The target is an HPt domain-containing protein from Thiohalobacter, with this sequence: MVSTDDTETVQAQLQALHERYQLALPERLAELNAHGQRLCRDGWEQGLAEQLQRELHNLAGGASTFGHPELGQAAGVLEQQLRRWLERDALPPASECEAFRDRLQSLAQLATAAPVPPPTAPTLPRR

The binder is a 112-residue nanobody that starts as: EVQLVESGGGLVQAGGSLRLSCVASGITSSLPNGAWYRQPPGNERDWVATIIDDEPLYADSVKGRFTVSRDNAKNTLYLQMNSLEPEDTATYYCWDRANKIWGQGTLVTVSS

A model of the two together, with the target as the first chain:
């Protein structure tokens, strides 16, 4: 028999997963940025580019799941750009690589979820 | 203090278009990281579109139909909504990430 305690336990577990994701996110973004810096500074390296593509893929899925849809979409755009470069098996122009690196760095701005919009509930003036 | 005012909502038939505006007033801090969210009746808030560093981002459900843009001279964020569907019915909110403020919302109703 499912009780109200079981429901509260599931809700607490879901909240804990969200909290753990939020706590880990800065380190995951720092690793992505470090890989992007190496790729653009030290020259194109296929294995690193493929690793970064997988990291962006995982970020896109995880961020969407854990309340960061803007981050997830941005990660997906960057993943697609990287996949296009990998399919060509050619170095991107330096300016495009620098722009890509800068966009990786901007992902941190999207890691903070927007607050819930004002509801029509008691936190708003009544009519 | 920055205040956001959305406008442009209303009733439109399916297949129609609307253009929403979000005007930032008070100070000239632009909407470089502005976003549109919507809350359908009886449902949770959904992200719609964001513009960050002149890069537009869209939720999958609106790609190809909606366009977010910005006019910095007017401190205005726009959402051009084309090919509207009844599922787009919602209160649309502007979010200014820099100042961490919401607008009051503008209702869009799409009739079938």
């Amino acid at each position: 028999m499912v009780s109200t305690d079981d429901t509260e336990t599931v809700q607490a577990q879901l909240q804990a997963l969200h909290e753990r994701y939020q706590l880990a996110l800065p380190e995951r973004l720092a690793e992505l940025n470090a890989h992007g810096q190496r790729l653009c500074r030290d020259g194109w390296e296929q294995g690193l580019a493929e690793q970064l593509q997988r990291e962006l893929h995982n970020l896109a899925g995880g961020a969407s799941t854990f309340g960061h849809p803007e981050l997830g979409q941005a990660a997906g755009v960057l993943e697609q750009q990287l996949r296009r470069w990998l399919e060509r098996d050619a170095l991107p122009p330096a300016s495009e690589c620098e722009a890509f690196r800068d966009r990786l760095q901007s992902l941190a701005q999207l890691a903070t979820a927007a607050p819930v919009p004002p509801p029509t509930a008691p936190t708003l003036p009544r009519r | 203090e920055v205040q956001l005012v959305e406008s442009g909502g209303g009733l439109v038939q399916a297949g129609g278009s609307l253009r929403l505006s979000c005007v930032a007033s008070g100070i000239t801090s632009s909407l470089p990281n502005g976003a549109w969210y919507r809350q359908p009746p009886g449902n949770e808030r959904d992200w719609v579109a964001t513009i960050i560093d002149d890069e537009p981002l869209y939720a999958d459900s609106v790609k190809g139909r909606f366009t977010v843009s910005r006019d910095n001279a007017k401190n205005t964020l726009y959402l051009q909504m084309n090919s509207l569907e009844p599922e787009d019915t919602a209160t649309y909110y502007c979010w200014d990430r820099a100042n961490k403020i919401w607008g009051q919302g503008t209702l869009v109703t799409v009739s079938s």

The target site has two helical stretches, Pro69 to Leu78 and Arg103 to Leu110, followed by a proline-rich loop. Numbering is sequential along each chain and follows no antibody scheme. Every structure and binding effect here is computed rather than measured.

Should the binder edits asparagine 33 to threonine, leucine 57 to methionine and tryptophan 95 to histidine be avoided as a set?

Result: Yes, predicted binding drops below that of the starting design, the running best. The edits fall in the three binding loops, CDR1, CDR2 and CDR3 respectively. Neither design docks reliably, so contacts cannot explain the drop.

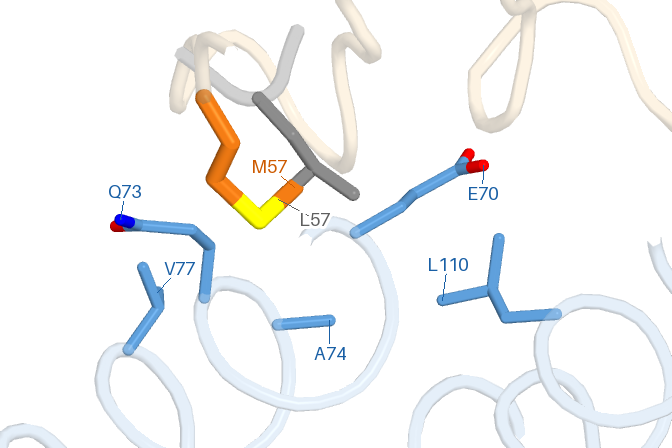
Leucine 57 to methionine beside target Glu70, Gln73 and Val77, with the old side chain gray, the new one orange and target residues blue. Each close-up shows one of several predicted models, with close polar atoms joined by dashes; only those that persist from model to model count as bonds in the text.

Where does the mutant with asparagine 33 to isoleucine, alanine 35 to lysine and leucine 57 to isoleucine stand relative to the running best?

Result: Behind it in predicted binding. CDR1 gains a hydrophobic group and a positive charge, and CDR2 a differently branched side chain, but no dependable binding mode emerges.

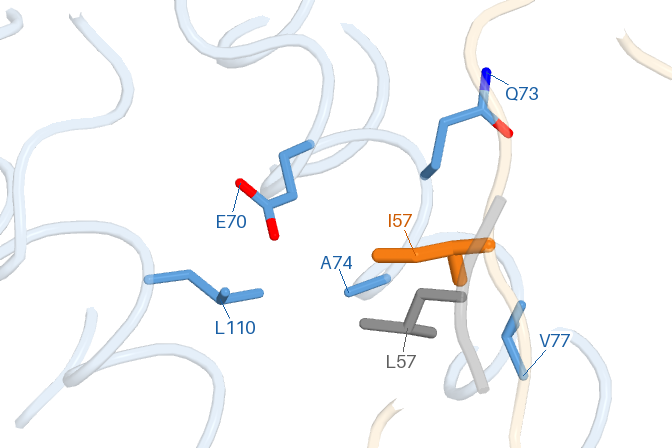
Leucine 57 to isoleucine, with target Gln73, Ala74 and Val77.

How is the favourability of binding affected by isoleucine 52 to alanine, tyrosine 58 to phenylalanine and tryptophan 95 to tyrosine?

Result: It is predicted to go down. Two CDR2 side chains and one in CDR3 shrink, and the nanobody's placement remains too uncertain to suggest a cause.

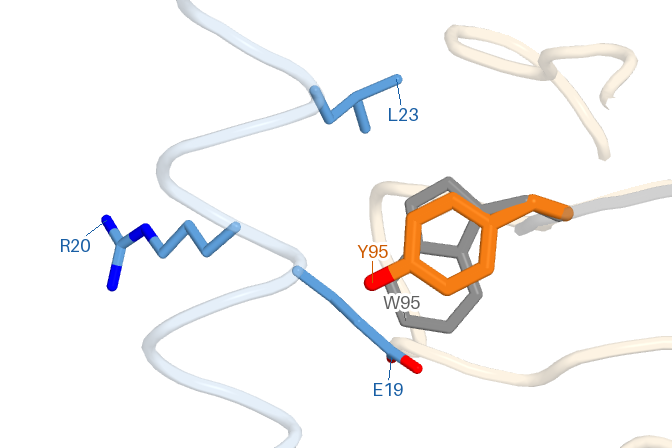
Tryptophan 95 to tyrosine near target Glu19, Arg20 and Leu23, with the old binder laid onto the new pose.

Is binding stronger or weaker with isoleucine 52 to asparagine, alanine 59 to lysine and arginine 97 to lysine?

Result: Weaker, by prediction. CDR2 becomes more polar while CDR3 keeps its positive charge, again with no trustworthy interface to interpret.

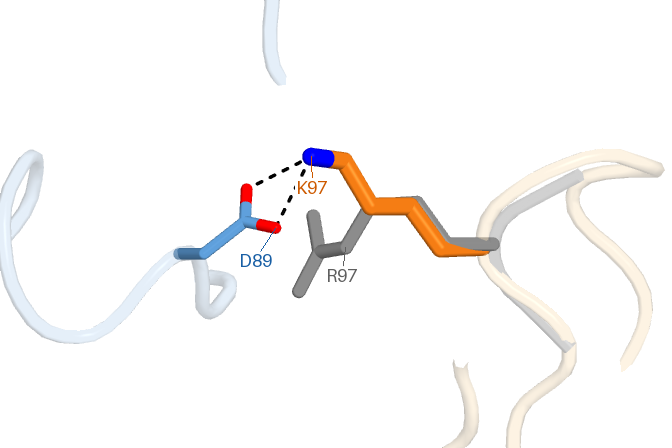
Arginine 97 to lysine near target Asp89, with the old binder laid onto the new pose.

Is the alanine 98 to leucine mutant a stronger binder than the running best?

Result: No, it is modelled as weaker. Extra hydrophobic bulk in CDR3 leaves the docking unresolved, and the starting design stays.

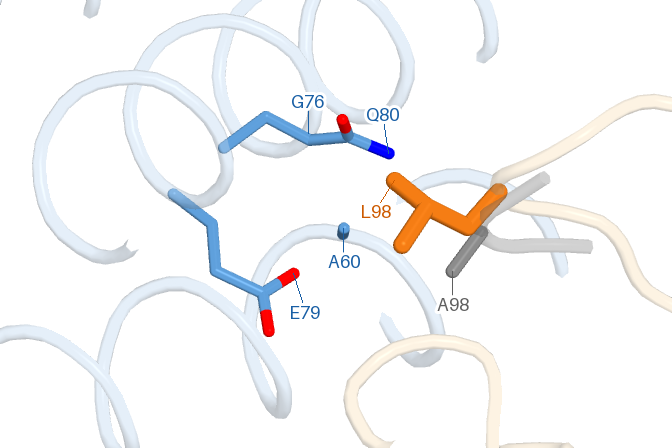
Alanine 98 to leucine near target Ala60, Glu79 and Gln80, with the old binder laid onto the new pose.

Good or bad for binding: asparagine 33 to alanine, isoleucine 52 to leucine and glutamate 55 to tyrosine?

Result: Good, by a large predicted margin, and this mutant becomes the running best. The nanobody now has a well-defined placement. In CDR2, Leu52 rests against target Ser106, Gln109 and Leu110, while Tyr55 lies against target Val77 and Arg103. Binder Ala33 makes no lasting contact. An uncharged ring plausibly suits this partly hydrophobic patch better than glutamate, although this mutant cannot separate the three edits.

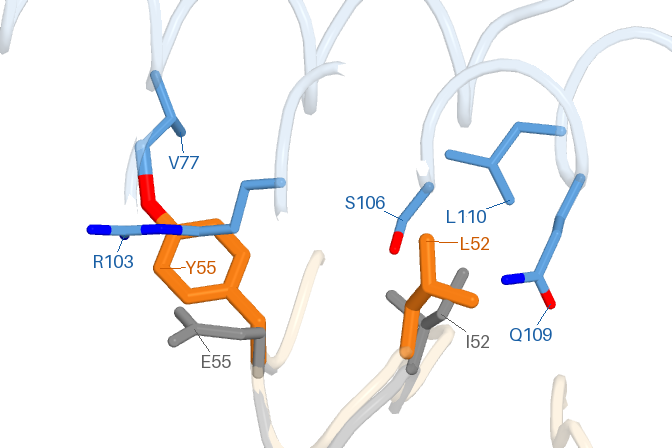
Isoleucine 52 to leucine and glutamate 55 to tyrosine, with target Val77, Arg103, Ser106, Gln109 and Leu110.

Should alanine 33 to asparagine be avoided?

Result: No, it boosts predicted binding and is carried forward. The restored amide hydrogen-bonds to target Gln109, which a methyl group cannot do. That may outweigh the loss of binder Trp102's contact with target Pro118. Only the two CDR2 edits now distinguish the running best from the start.

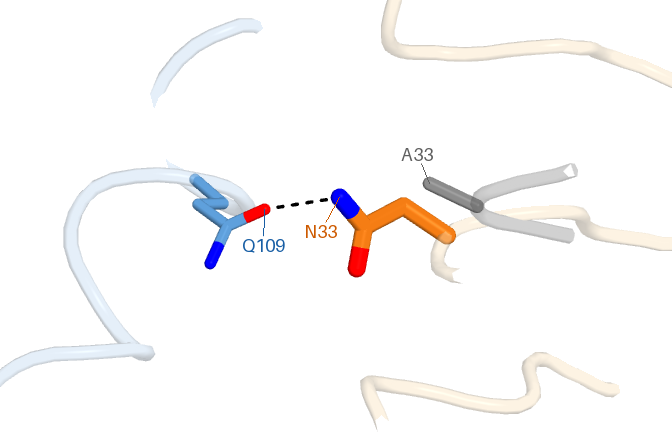
Alanine 33 to asparagine, with target Gln109.

Where does the mutant with asparagine 33 to serine, tyrosine 55 to aspartate and lysine 100 to methionine stand against the running best?

Result: Far behind in predicted binding, with no reliable placement. Binder Asn33 had bonded to target Gln109 and binder Tyr55 had leaned on target Arg103, whereas Lys100 in CDR3 had no steady partner. Losing the ring is a plausible cause, but it is not isolated.

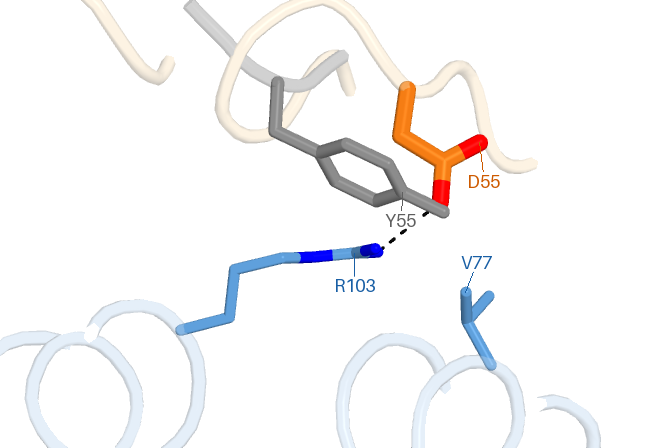
Tyrosine 55 to aspartate, with target Val77 and Arg103.

How is the favourability of binding affected by leucine 52 to threonine and tyrosine 55 to glutamate?

Result: It is predicted to fall sharply, and the docking becomes uncertain. Two side chains that pressed against the target turn more polar. Glutamate could in principle pair with target Arg103, but charge attraction apparently cannot make up for the packing removed.

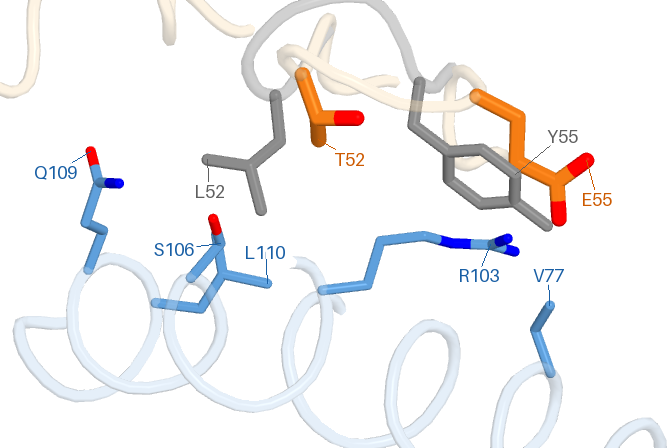
Leucine 52 to threonine and tyrosine 55 to glutamate, laid onto the earlier pose beside target Val77, Arg103, Ser106 and Leu110.

Pick the word for the leucine 52 to isoleucine mutant's binding: stronger or weaker?

Result: Weaker, as modelled, so leucine stays. Isoleucine still meets target Gln109 and Leu110 but misses Ser106. The two side chains are equal in size, which suggests that branching closer to the backbone fits this helix less well.

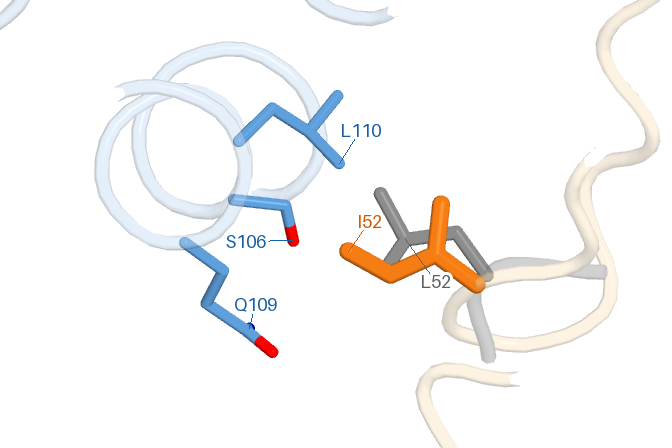
Leucine 52 to isoleucine, with target Ser106, Gln109 and Leu110.

Is the mutant with aspartate 53 to glycine and tyrosine 55 to methionine a stronger binder than the running best?

Result: Yes, it is predicted to be stronger, and both edits are kept. Binder position 53 gives up a hydrogen bond to target Ser106. However, Met55 reaches target Val77, Leu78 and Arg103, where the previous best's tyrosine touched only Arg103. The nanobody shifts, its Asp54 forming a salt bridge with target Arg103 and its Leu57 meeting target Gln73. Flexible methionine may fit the hydrophobic patch better, and glycine may let CDR2 adjust, but neither can be credited alone.

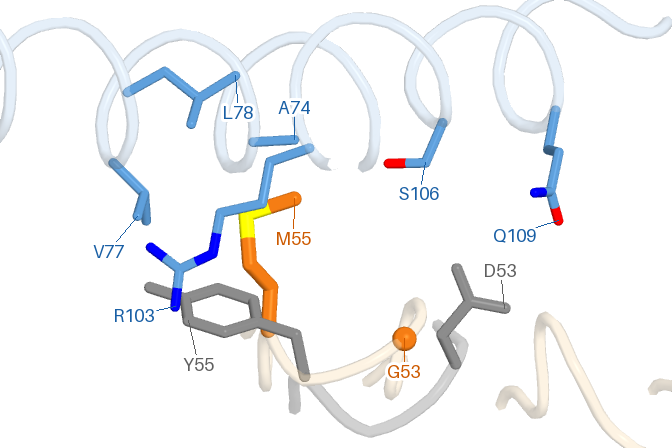
Tyrosine 55 to methionine and aspartate 53 to glycine, with target Val77, Leu78, Arg103 and Ser106.

Good or bad for binding: asparagine 33 to glycine and leucine 57 to tryptophan?

Result: Bad, with a large predicted loss. Binder Asn33 by now only grazes target Gln109, and glycine loses even that. Binder Leu57 sat against target Gln73 and Ala74, while tryptophan contacts Ala74, Leu78, Arg103 and Leu110 in a shifted pose. The backbone of binder Pro56 gains a hydrogen bond to target Arg103, but binder Tyr37, Leu52 and Asp54 lose their links to target Glu70, Ser106 and Arg103 respectively. The bulky ring probably pushes the interface out of register.

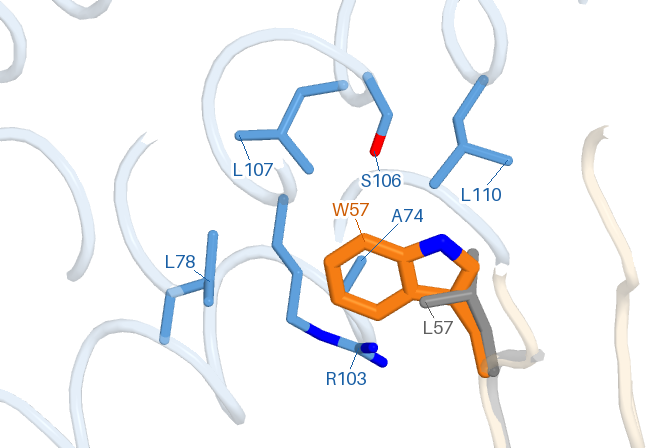
Leucine 57 to tryptophan near target Ala74, Leu78, Arg103 and Leu110, with the old binder laid onto the new pose.

Should arginine 97 to asparagine be avoided?

Result: Yes, predicted binding drops. This CDR3 arginine forms a salt bridge with target Glu70 and lies along Gln109. Short, neutral asparagine merely brushes Gln109, so lost charge and reach are the likely causes.

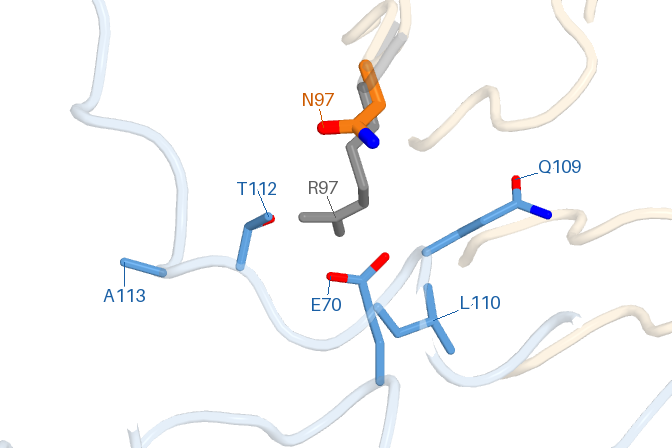
Arginine 97 to asparagine, with target Glu70 and Gln109.

Where does the mutant with threonine 28 to valine, serine 30 to asparagine and alanine 98 to glutamine stand relative to the running best?

Result: About level in predicted binding, and it is not adopted. None of these CDR1 and CDR3 positions consistently touches the target, before or after. Binder Arg45 gains packing and a hydrogen bond to the backbone at target Ala114, without evident benefit.

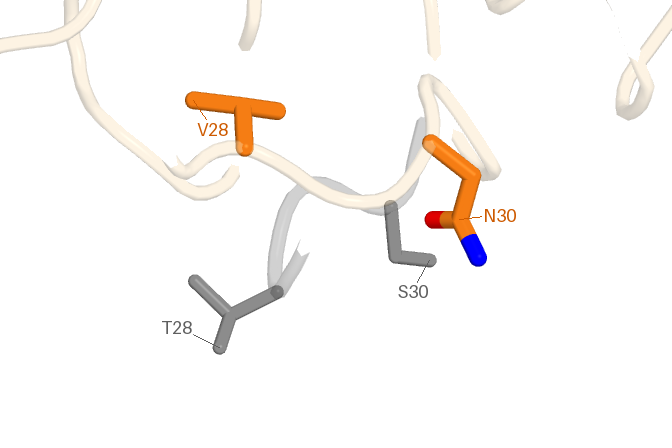
Serine 30 to asparagine and threonine 28 to valine, with no target residue close enough to draw.

How is the favourability of binding affected by threonine 50 to valine and leucine 52 to glycine?

Result: It is computed to fall steeply, leaving no convincing placement. Valine lacks the hydroxyl with which binder Thr50 hydrogen-bonds to target Glu70, and glycine has no side chain to set against target Ser106, Gln109 and Leu110. Either CDR2 loss, or both, could be responsible.

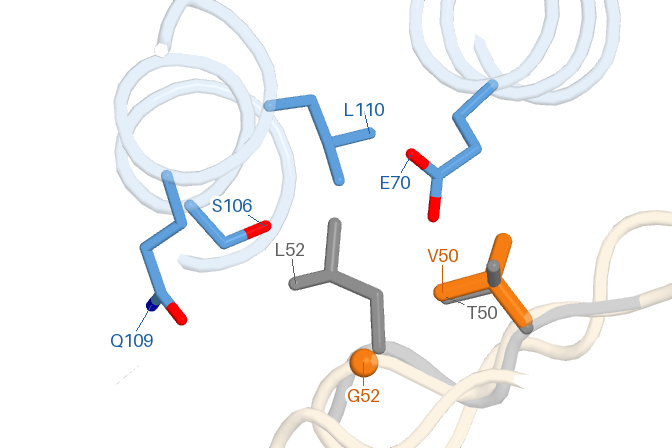
Threonine 50 to valine and leucine 52 to glycine, laid onto the earlier pose beside target Glu70, Ser106, Gln109 and Leu110.

Is binding stronger or weaker with leucine 52 to asparagine?

Result: Neither; it is predicted to be about equal, and leucine stays. Asparagine hydrogen-bonds to target Ser106 and still touches Leu110. That bond may offset the lost packing against target Gln109 and a shift in which binder Tyr37 releases target Glu70.

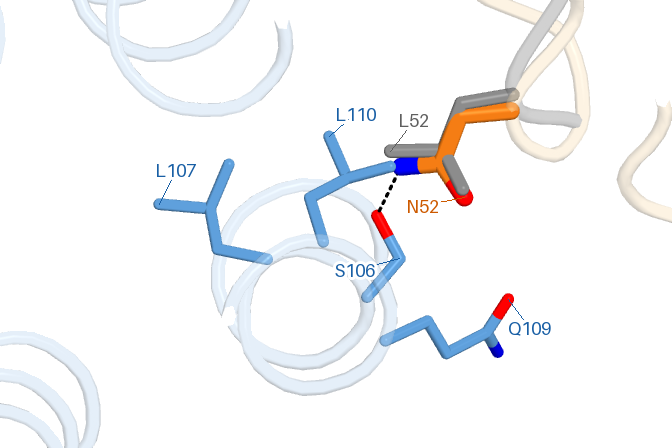
Leucine 52 to asparagine, with target Ser106, Gln109 and Leu110.

The overall best design carries isoleucine 52 to leucine, aspartate 53 to glycine and glutamate 55 to methionine, and is predicted to bind far better than the start: EVQLVESGGGLVQAGGSLRLSCVASGITSSLPNGAWYRQPPGNERDWVATILGDMPLYADSVKGRFTVSRDNAKNTLYLQMNSLEPEDTATYYCWDRANKIWGQGTLVTVSS

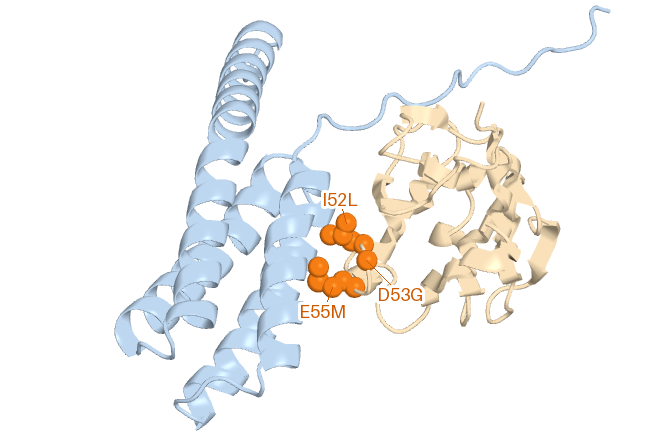
The final complex, with the target pale blue, the binder pale orange and side chains that differ from the start as orange spheres.

What does this target want from a binder?

The predictions favour a CDR2 fitted closely to the target helices. Binder position 55 does best with a flexible hydrophobic side chain against target Val77, Leu78 and Arg103, here methionine together with glycine at 53. Position 52 appears to need a shape that reaches both target Ser106 and Leu110, as leucine and asparagine do. Moderately sized Leu57 covers target Gln73 and Ala74.

Polar contacts surround this packing. Binder Asp54 pairs with target Arg103, while binder Arg97, Thr50 and Tyr37 offer target Glu70 a positive charge and hydrogen bonds. Binder Trp47, Asp60 and Lys63 also meet target Gln73, and binder Arg45, Trp95 and Trp102 lie against the target's loop prolines, though none of these six is tested alone.

The predictions disfavour isoleucine at binder position 52 and short, neutral asparagine at 97. With less certainty, because the edits come in combinations, they also argue against an acidic residue at 55, tryptophan at 57, threonine or glycine at 52, and removing the hydroxyl at 50.